# A nanobody against an archaeal RelE/ParE family toxin

The target was an archaeal protein of the RelE/ParE family, the toxin of a type II toxin-antitoxin system. Its binding site was mostly helical, joining a stretch near the C-terminus with a few residues near the N-terminus and two phenylalanines on strands.

Target sequence: MAYRVFRSDHYNKKLEKIDASEQDRIKKFEQMLKEQPFSGKPLGYKFFREKKFNGKRMLFLVYEEYKCIFIVTITHKKAQQHEIDLIKANLDIYKEELKKLIGEI

Starting nanobody (VHH) sequence: EVQLVESGGGVVQPGGSLRLSCAASGFTKKIPAMYWYRQAAGIERELIASISYRGNTYYVDSVKGRFTISRDNSENTMYLQMNSLRAEDTGLYYCAAATFPRFGLEQYWGQGTLVTVSS

The two are predicted to dock like this:
Amino acid sequence: MAYRVFRSDHYNKKLEKIDASEQDRIKKFEQMLKEQPFSGKPLGYKFFREKKFNGKRMLFLVYEEYKCIFIVTITHKKAQQHEIDLIKANLDIYKEELKKLIGEI
Amino acid sequence: EVQLVESGGGVVQPGGSLRLSCAASGFTKKIPAMYWYRQAAGIERELIASISYRGNTYYVDSVKGRFTISRDNSENTMYLQMNSLRAEDTGLYYCAAATFPRFGLEQYWGQGTLVTVSS
Repeated sequence: MAYRVFRSDHYNKKLEKIDASEQDRIKKFEQMLKEQPFSGKPLGYKFFREKKFNGKRMLFLVYEEYKCIFIVTITHKKAQQHEIDLIKANLDIYKEELKKLIGEI
Repeated sequence: EVQLVESGGGVVQPGGSLRLSCAASGFTKKIPAMYWYRQAAGIERELIASISYRGNTYYVDSVKGRFTISRDNSENTMYLQMNSLRAEDTGLYYCAAATFPRFGLEQYWGQGTLVTVSS
């Protein structure tokens, strides 16, 4: 029942700038997502979710059909709405790109 | 070299209309997504509309029903028809385009075209 977790380059760059102890907590949550993909809170869709980390929000997409999770970004609370709107604008594209990767193995 | 060039900005009265254009060049593959952003003075740049290569659109609530985004894939040109303009629509309007390498988002930006709605 383990989900595969994919992370955007954008998320990885932001994670590197977070202090080490907070990074450890965030990475533990990434591992939990493999077993509990619908963790966090929904953002208007069951598959589009957030997880709070001390002033920051991880934004991620759950693809139940493919047993995959795509972590799109981690952002400050004040910038969250702009990131949410952008992710909503790109939902179809993210799905198509994930399908290409999975289909190529 | 990738370039995005906006045009069509100007001064218009409230209730008026403007049509913005964005010409993209230098992309070697189809452009998966194109966007309009706007920025009012002293405020962060905000997404207002997007259109995918396949024609799927997204609008934020503040412009939905008043603005229409479209694109011509053969010319790599995107348009924004802005109707029922309000003073709050005043700002610098940016064209953006995106590619999605490694599940990331790589955005490319124009320099913006100014829209002023004044009575």

Numbering is sequential along each chain and follows no antibody scheme. All structures and outcomes here were computed by a predictive model, not measured in an assay.

In the starting complex, binder Tyr35 of CDR1 lay against target Leu86 and hydrogen-bonded to Asn90, while framework Leu47 covered target Asp85 and Leu86. CDR2 followed the target's helical surface from Asp85 to Glu96. From CDR3, Phe100 met target Asn90, Ile93 and Tyr94, Leu105 met target Leu86, and Phe103 occupied a hydrophobic patch formed by target Phe6, Phe70, Leu98 and Leu101. Each mutant was made from, and compared with, the best design so far, called the current lead.

## The helical face and the hydrophobic patch

When Y58F in CDR2 and F103L in CDR3 were made together, predicted binding went up. Binder Tyr58 had hydrogen-bonded to target Asp85 and rested on Lys88 and Ala89. Phenylalanine, lacking the hydroxyl, gave up the bond but packed against all three. Binder Leu103 kept the four hydrophobic partners of Phe103 and exchanged target Ser8 for Glu97. Either substitution, or both, could have supplied the gain, and both were carried forward in the new lead.

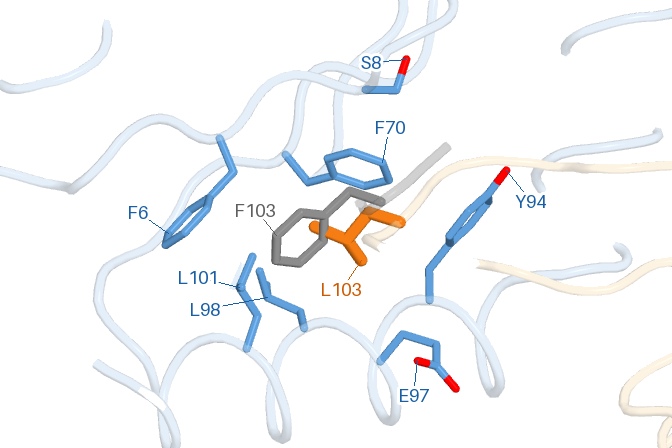
F103L among target Phe6, Phe70, Glu97, Leu98 and Leu101, with the old side chain in gray, the new one in orange and target residues in blue. Here and below, any dashes link polar atoms that lie close in one sampled model; some don't hold up in repeat predictions, and the text doesn't count them.

With S52R and F58L, both in CDR2, the binder was expected to bind far less tightly. Binder Ser52 had sat against target Ile93, and Phe58 across target Asp85, Lys88 and Ala89, but the mutant could not be placed reliably on the toxin. Arginine may have been too long for the serine's space, or leucine a poor replacement for a flat ring. The lead was unchanged.

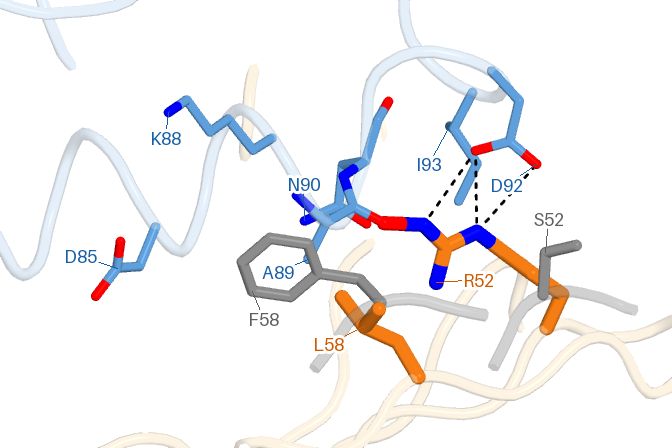
S52R and F58L beside target Asp85, Lys88, Ala89 and Ile93.

Once F58L was combined with R102K in CDR3, the modelled interaction was severely undermined. Binder Arg102 had only grazed target Asp9, and lysine conserved its charge, yet no dependable complex emerged. Suspicion therefore fell on F58L, shared with the previous mutant, although it was never tested alone.

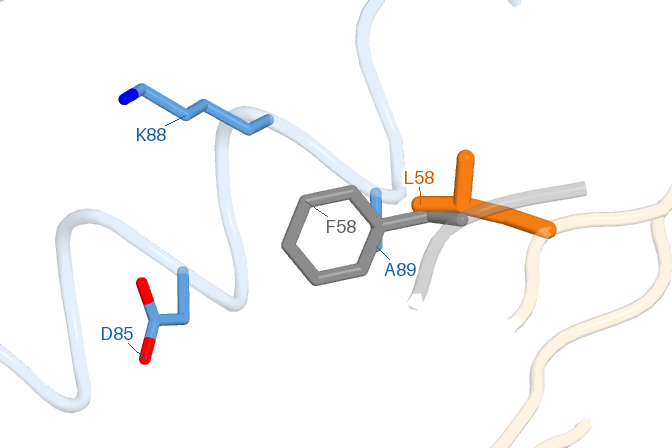
F58L opposite target Asp85, Lys88 and Ala89.

Judged against the current lead, the A33L mutant's predicted hold was far looser. Binder Ala33, in CDR1, had lain just within reach of target Asn90 and Ile93. With leucine, the binding arrangement became uncertain. The alanine's faint contact may have marked a narrow gap, with room for a methyl group but not a branched chain.

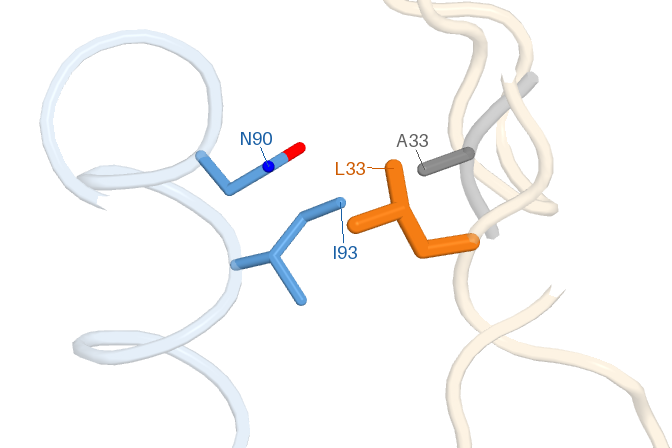
A33L next to target Asn90 and Ile93.

The computed effect of S52I in CDR2 together with Q107Y in CDR3 was strongly unfavorable. Binder Ser52 had contacted target Ile93, and Gln107 had brushed target Leu86; the mutant gave no trustworthy structure for comparison. Both mutants that enlarged Ser52 had thus fared badly, hinting at limited room, but each carried a second substitution.

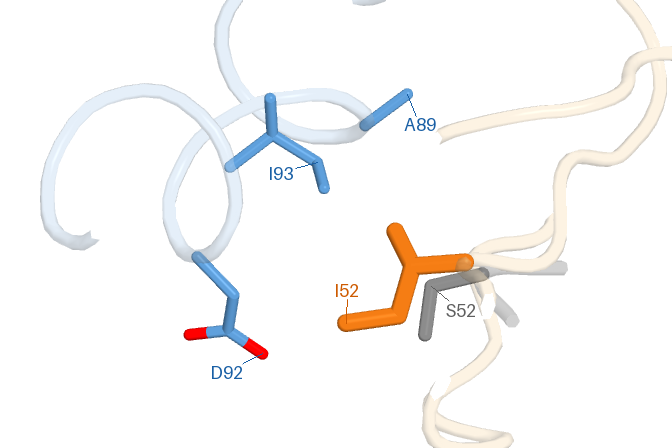
S52I near target Ala89, Asp92 and Ile93.

Per the model, binding after F58N moved sharply downward. Where binder Phe58 had spanned target Asp85, Lys88 and Ala89, asparagine reached only Ala89. This single substitution suggested that the position needed a broad surface: a ring can cover an alanine and the carbon stems of its charged neighbors, as a short polar amide cannot.

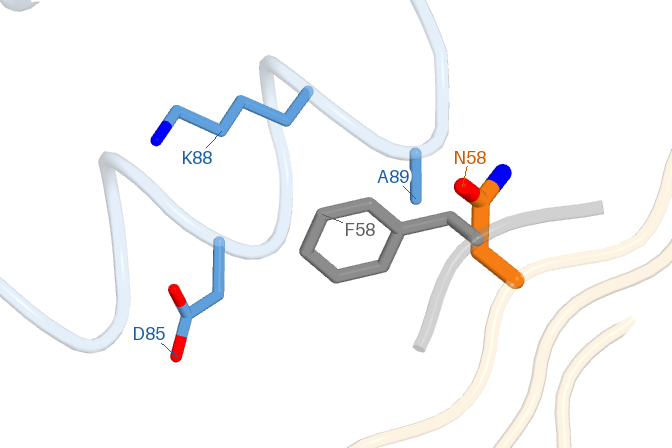
F58N with target Asp85, Lys88 and Ala89.

## CDR3 and the target's N-terminal region

When R102N was made, predicted binding stayed about the same. Binder Arg102 and its replacement both made only glancing contact with target Asp9, so neither length nor positive charge appeared essential there. The lead kept its arginine.

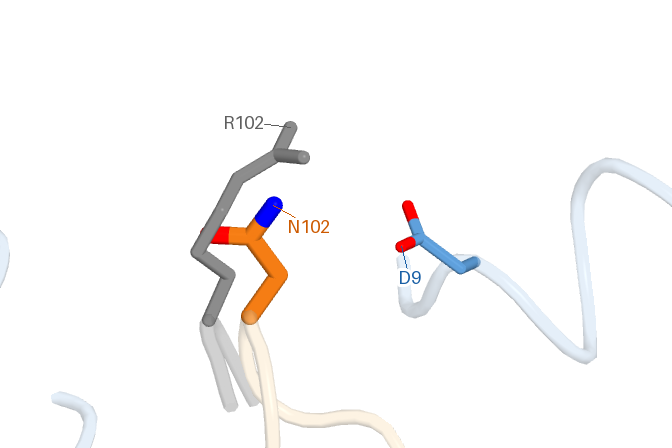
R102N beside target Asp9.

With G104T, the binder was expected to bind more tightly. Binder Gly104 had made no lasting contact, whereas threonine packed against target Asp9 and His10 and hydrogen-bonded to the Asp9 backbone. The backbone of binder Leu105 also gained a hydrogen bond to His10, although binder Phe100 lost contact with target Glu97. Threonine offers both a hydroxyl and a methyl group, and may also have steadied a loop that glycine left flexible. This mutant became the current lead.

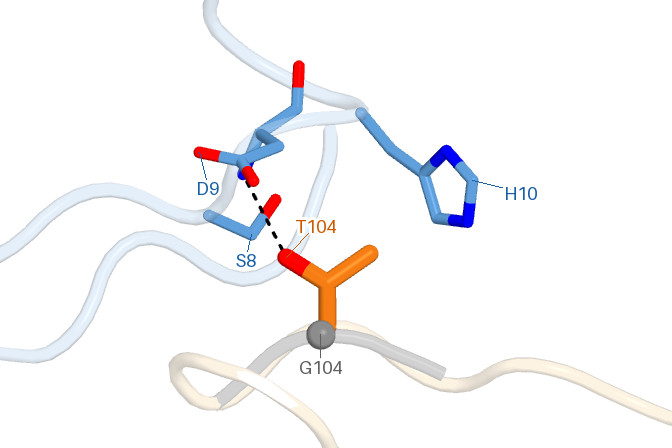
G104T alongside target Ser8, Asp9 and His10.

## Along the C-terminal helical surface

Once P32Y was made in CDR1, the predicted interaction was weakened. Binder Pro32 had rested on target Ile93. Tyrosine kept that contact and added packing and a hydrogen bond with target Glu97, but binder Leu103 lost its contact with target Leu101. The local gain may have been outweighed by poorer seating in the hydrophobic patch, or by the loss of proline's rigidity.

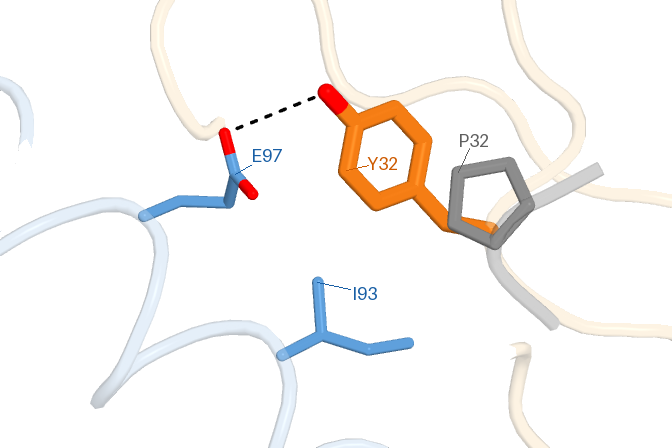
P32Y with target Ile93 and Glu97.

Compared with the current lead, the F58E mutant had a far looser computed hold. The ring of binder Phe58 had covered target Asp85, Lys88 and Ala89, and with glutamate the model settled on no reliable placement. Loss of the aromatic surface was again a plausible cause, perhaps compounded by repulsion from Asp85.

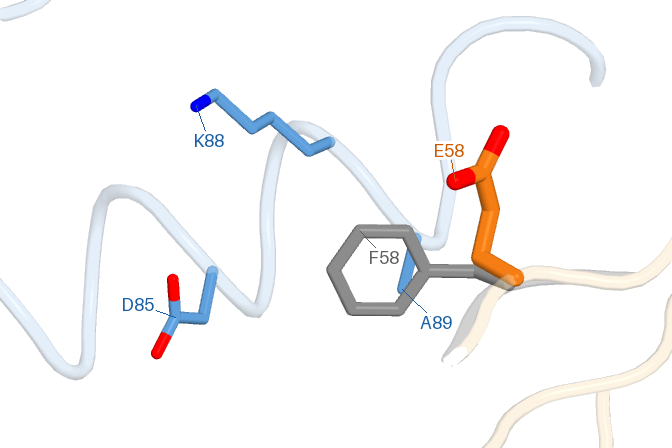
F58E facing target Asp85, Lys88 and Ala89.

The predicted effect of R102Y with L103W, both in CDR3, was highly unfavorable. In the current lead, binder Arg102 now formed a salt bridge with target Asp9, which tyrosine scarcely reached. Binder Leu103 touched target Phe70, Glu97, Leu98 and Leu101; tryptophan traded Leu98 for Ser8. Binder Ser50 gained a hydrogen bond to the target Ala89 backbone, but binder Tyr35 parted from Leu86, Ser52 parted from Ile93, and Thr104 lost its bond to the Asp9 backbone. The bulky indole may have shifted the whole binder, though the two substitutions were not separated.

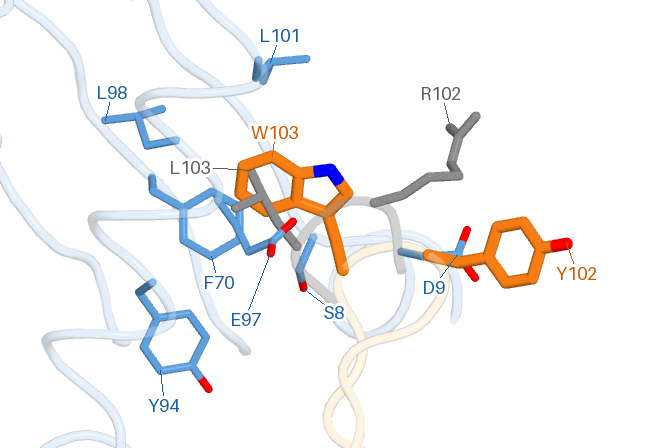
L103W and R102Y among target Ser8, Asp9, Phe70, Glu97, Leu98 and Leu101.

According to the model, L103K sent binding steeply downward. Binder Leu103 had nestled among target Phe70, Glu97, Leu98 and Leu101, and the lysine mutant had no well-defined bound position. Burying a charge in this largely nonpolar patch was probably costly, even with Glu97 nearby.

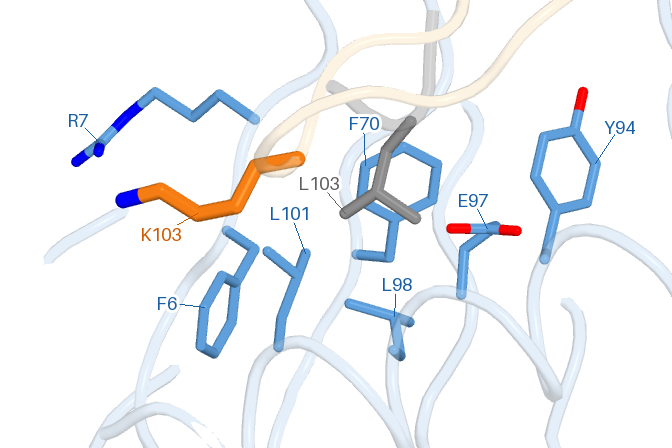
L103K amid target Phe6, Phe70, Glu97, Leu98 and Leu101.

When S50T was made in CDR2, predicted binding fell a long way. Binder Ser50 had hardly touched target Ala89. Threonine packed against it, but the backbone hydrogen bond from binder Leu105 to target His10 disappeared. The extra methyl may have acted as a wedge, although these contact changes did not fully explain so large a drop.

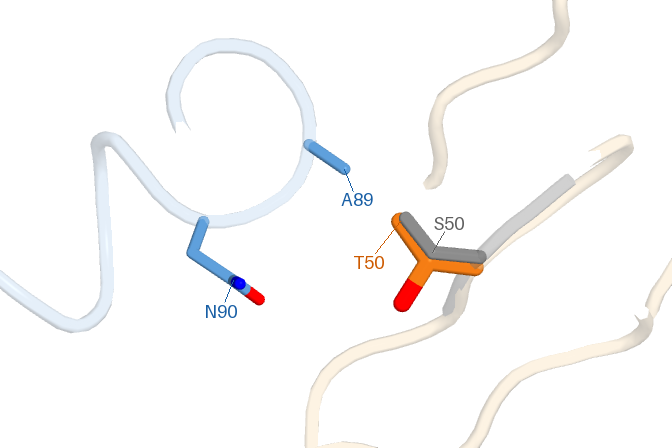
S50T next to target Ala89 and Asn90.

With R54N, also in CDR2, the binder was expected to bind about as tightly as before. Binder Arg54 had formed a salt bridge with target Glu96, which asparagine only skimmed. The bridge apparently added little, as is common for ion pairs that compete with water. The substitution was not kept.

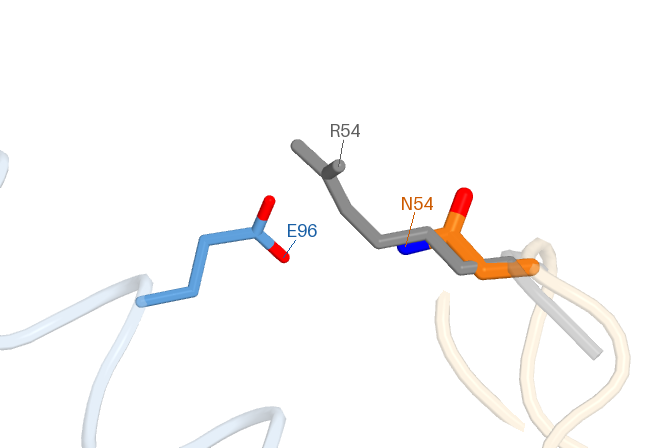
R54N opposite target Glu96.

Once L103N was made, the computed interaction was greatly undermined. Binder Asn103 retained target Phe70 but lost Glu97, Leu98 and Leu101. Binder Ala33, Ser50 and Phe100 picked up contacts, while Tyr35 lost target Leu86 and Leu47 lost both target Asp85 and Leu86. A small polar side chain seemed unable to fill the patch or keep the rest of the binder in register.

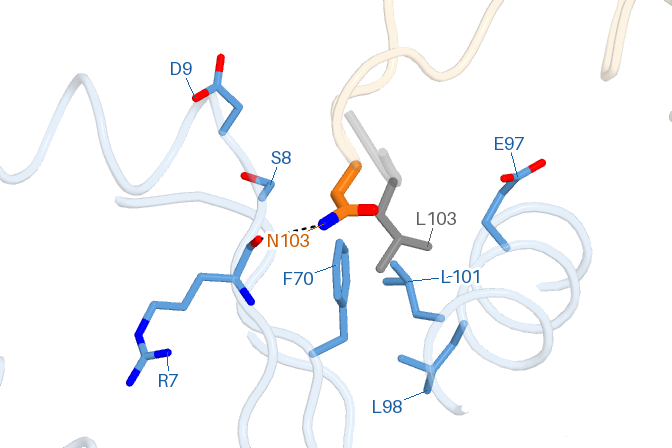
L103N with target Phe70, Glu97, Leu98 and Leu101.

## Around target Leu86 and His10

Judged against the current lead, the L105Y mutant's modelled hold was much looser. Tyrosine still met target Leu86, as binder Leu105 had, but its backbone no longer bonded to target His10. Its CDR3 neighbor Thr104 also lost its packing on His10 and its bond to the target Asp9 backbone. Accommodating the larger ring probably drew the loop away from those residues.

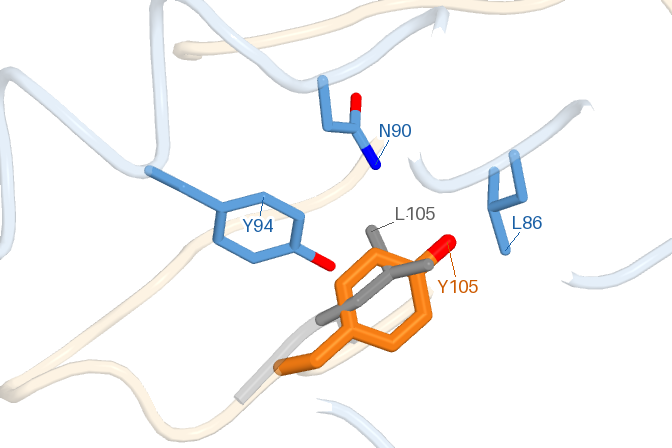
L105Y near target Leu86, Asn90 and Tyr94.

The predicted effect of E106Y, in CDR3, was favorable. Binder Glu106 had made only marginal contact with target His10, whereas tyrosine packed against it and hydrogen-bonded to target Asp9. An aromatic ring suits a histidine neighbor, and removing a negative charge near Asp9 may also have helped. This mutant became the current lead.

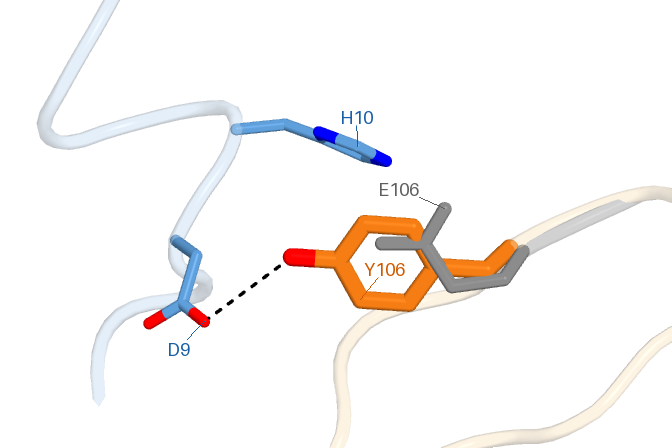
E106Y beside target Asp9 and His10.

Per the model, binding after Y35W in CDR1 moved far downward. Binder Tyr35 had packed against target Leu86 and Asn90 and hydrogen-bonded to the latter. No convincing complex was found with tryptophan, which is wider and lacks the hydroxyl, so both shape and bonding may have suffered. The lead kept Tyr35.

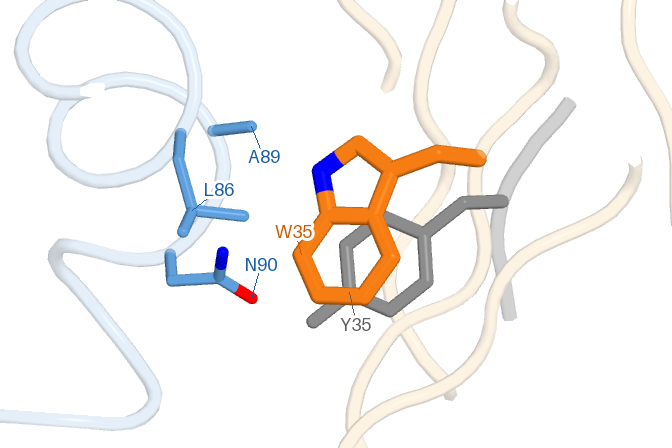
Y35W with target Leu86, Ala89 and Asn90.

## The whole interface

The best design carried Y58F, F103L, G104T and E106Y. It was predicted to bind far better than the starting nanobody, and its interface was modelled with confidence.

Final sequence: EVQLVESGGGVVQPGGSLRLSCAASGFTKKIPAMYWYRQAAGIERELIASISYRGNTFYVDSVKGRFTISRDNSENTMYLQMNSLRAEDTGLYYCAAATFPRLTLYQYWGQGTLVTVSS

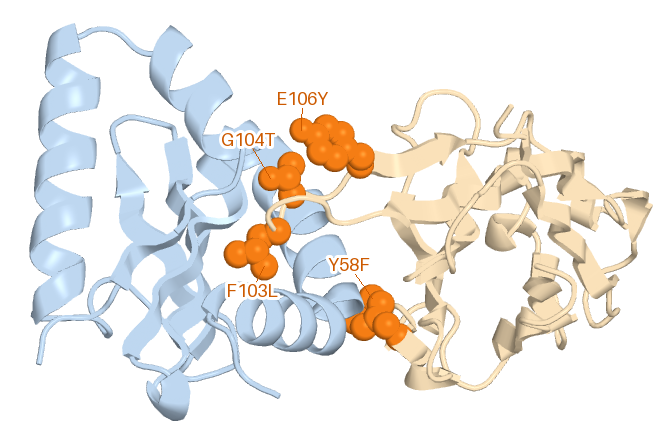
The final complex, with the target in pale blue, the binder in pale orange and side chains that differ from the start as orange spheres.

The predictions favored a binder that engaged three parts of this toxin. In the hydrophobic patch, they favored a moderately sized nonpolar side chain at binder position 103, with leucine far ahead of lysine or asparagine. On the helical face, they favored an aromatic ring at binder position 58 and a hydrogen-bonding tyrosine at 35, accompanied by Leu47 and Phe100, which were never varied. At target Asp9 and His10, they favored binder Thr104 and Tyr106, neutral side chains able both to pack and to hydrogen-bond, with Leu105 retained between them.

Binder Arg54 and Arg102 seemed to matter less, since each could become asparagine with little predicted change. The predictions argued against polar or charged replacements at binder positions 58 and 103, and against added bulk at 32, 33, 35, 50 and 105. Larger residues at 52 and tryptophan at 103 were also suspect, though only from paired substitutions. Added size was rewarded where CDR3 could make new contacts with target Asp9 and His10 while the rest of the interface stayed largely in place.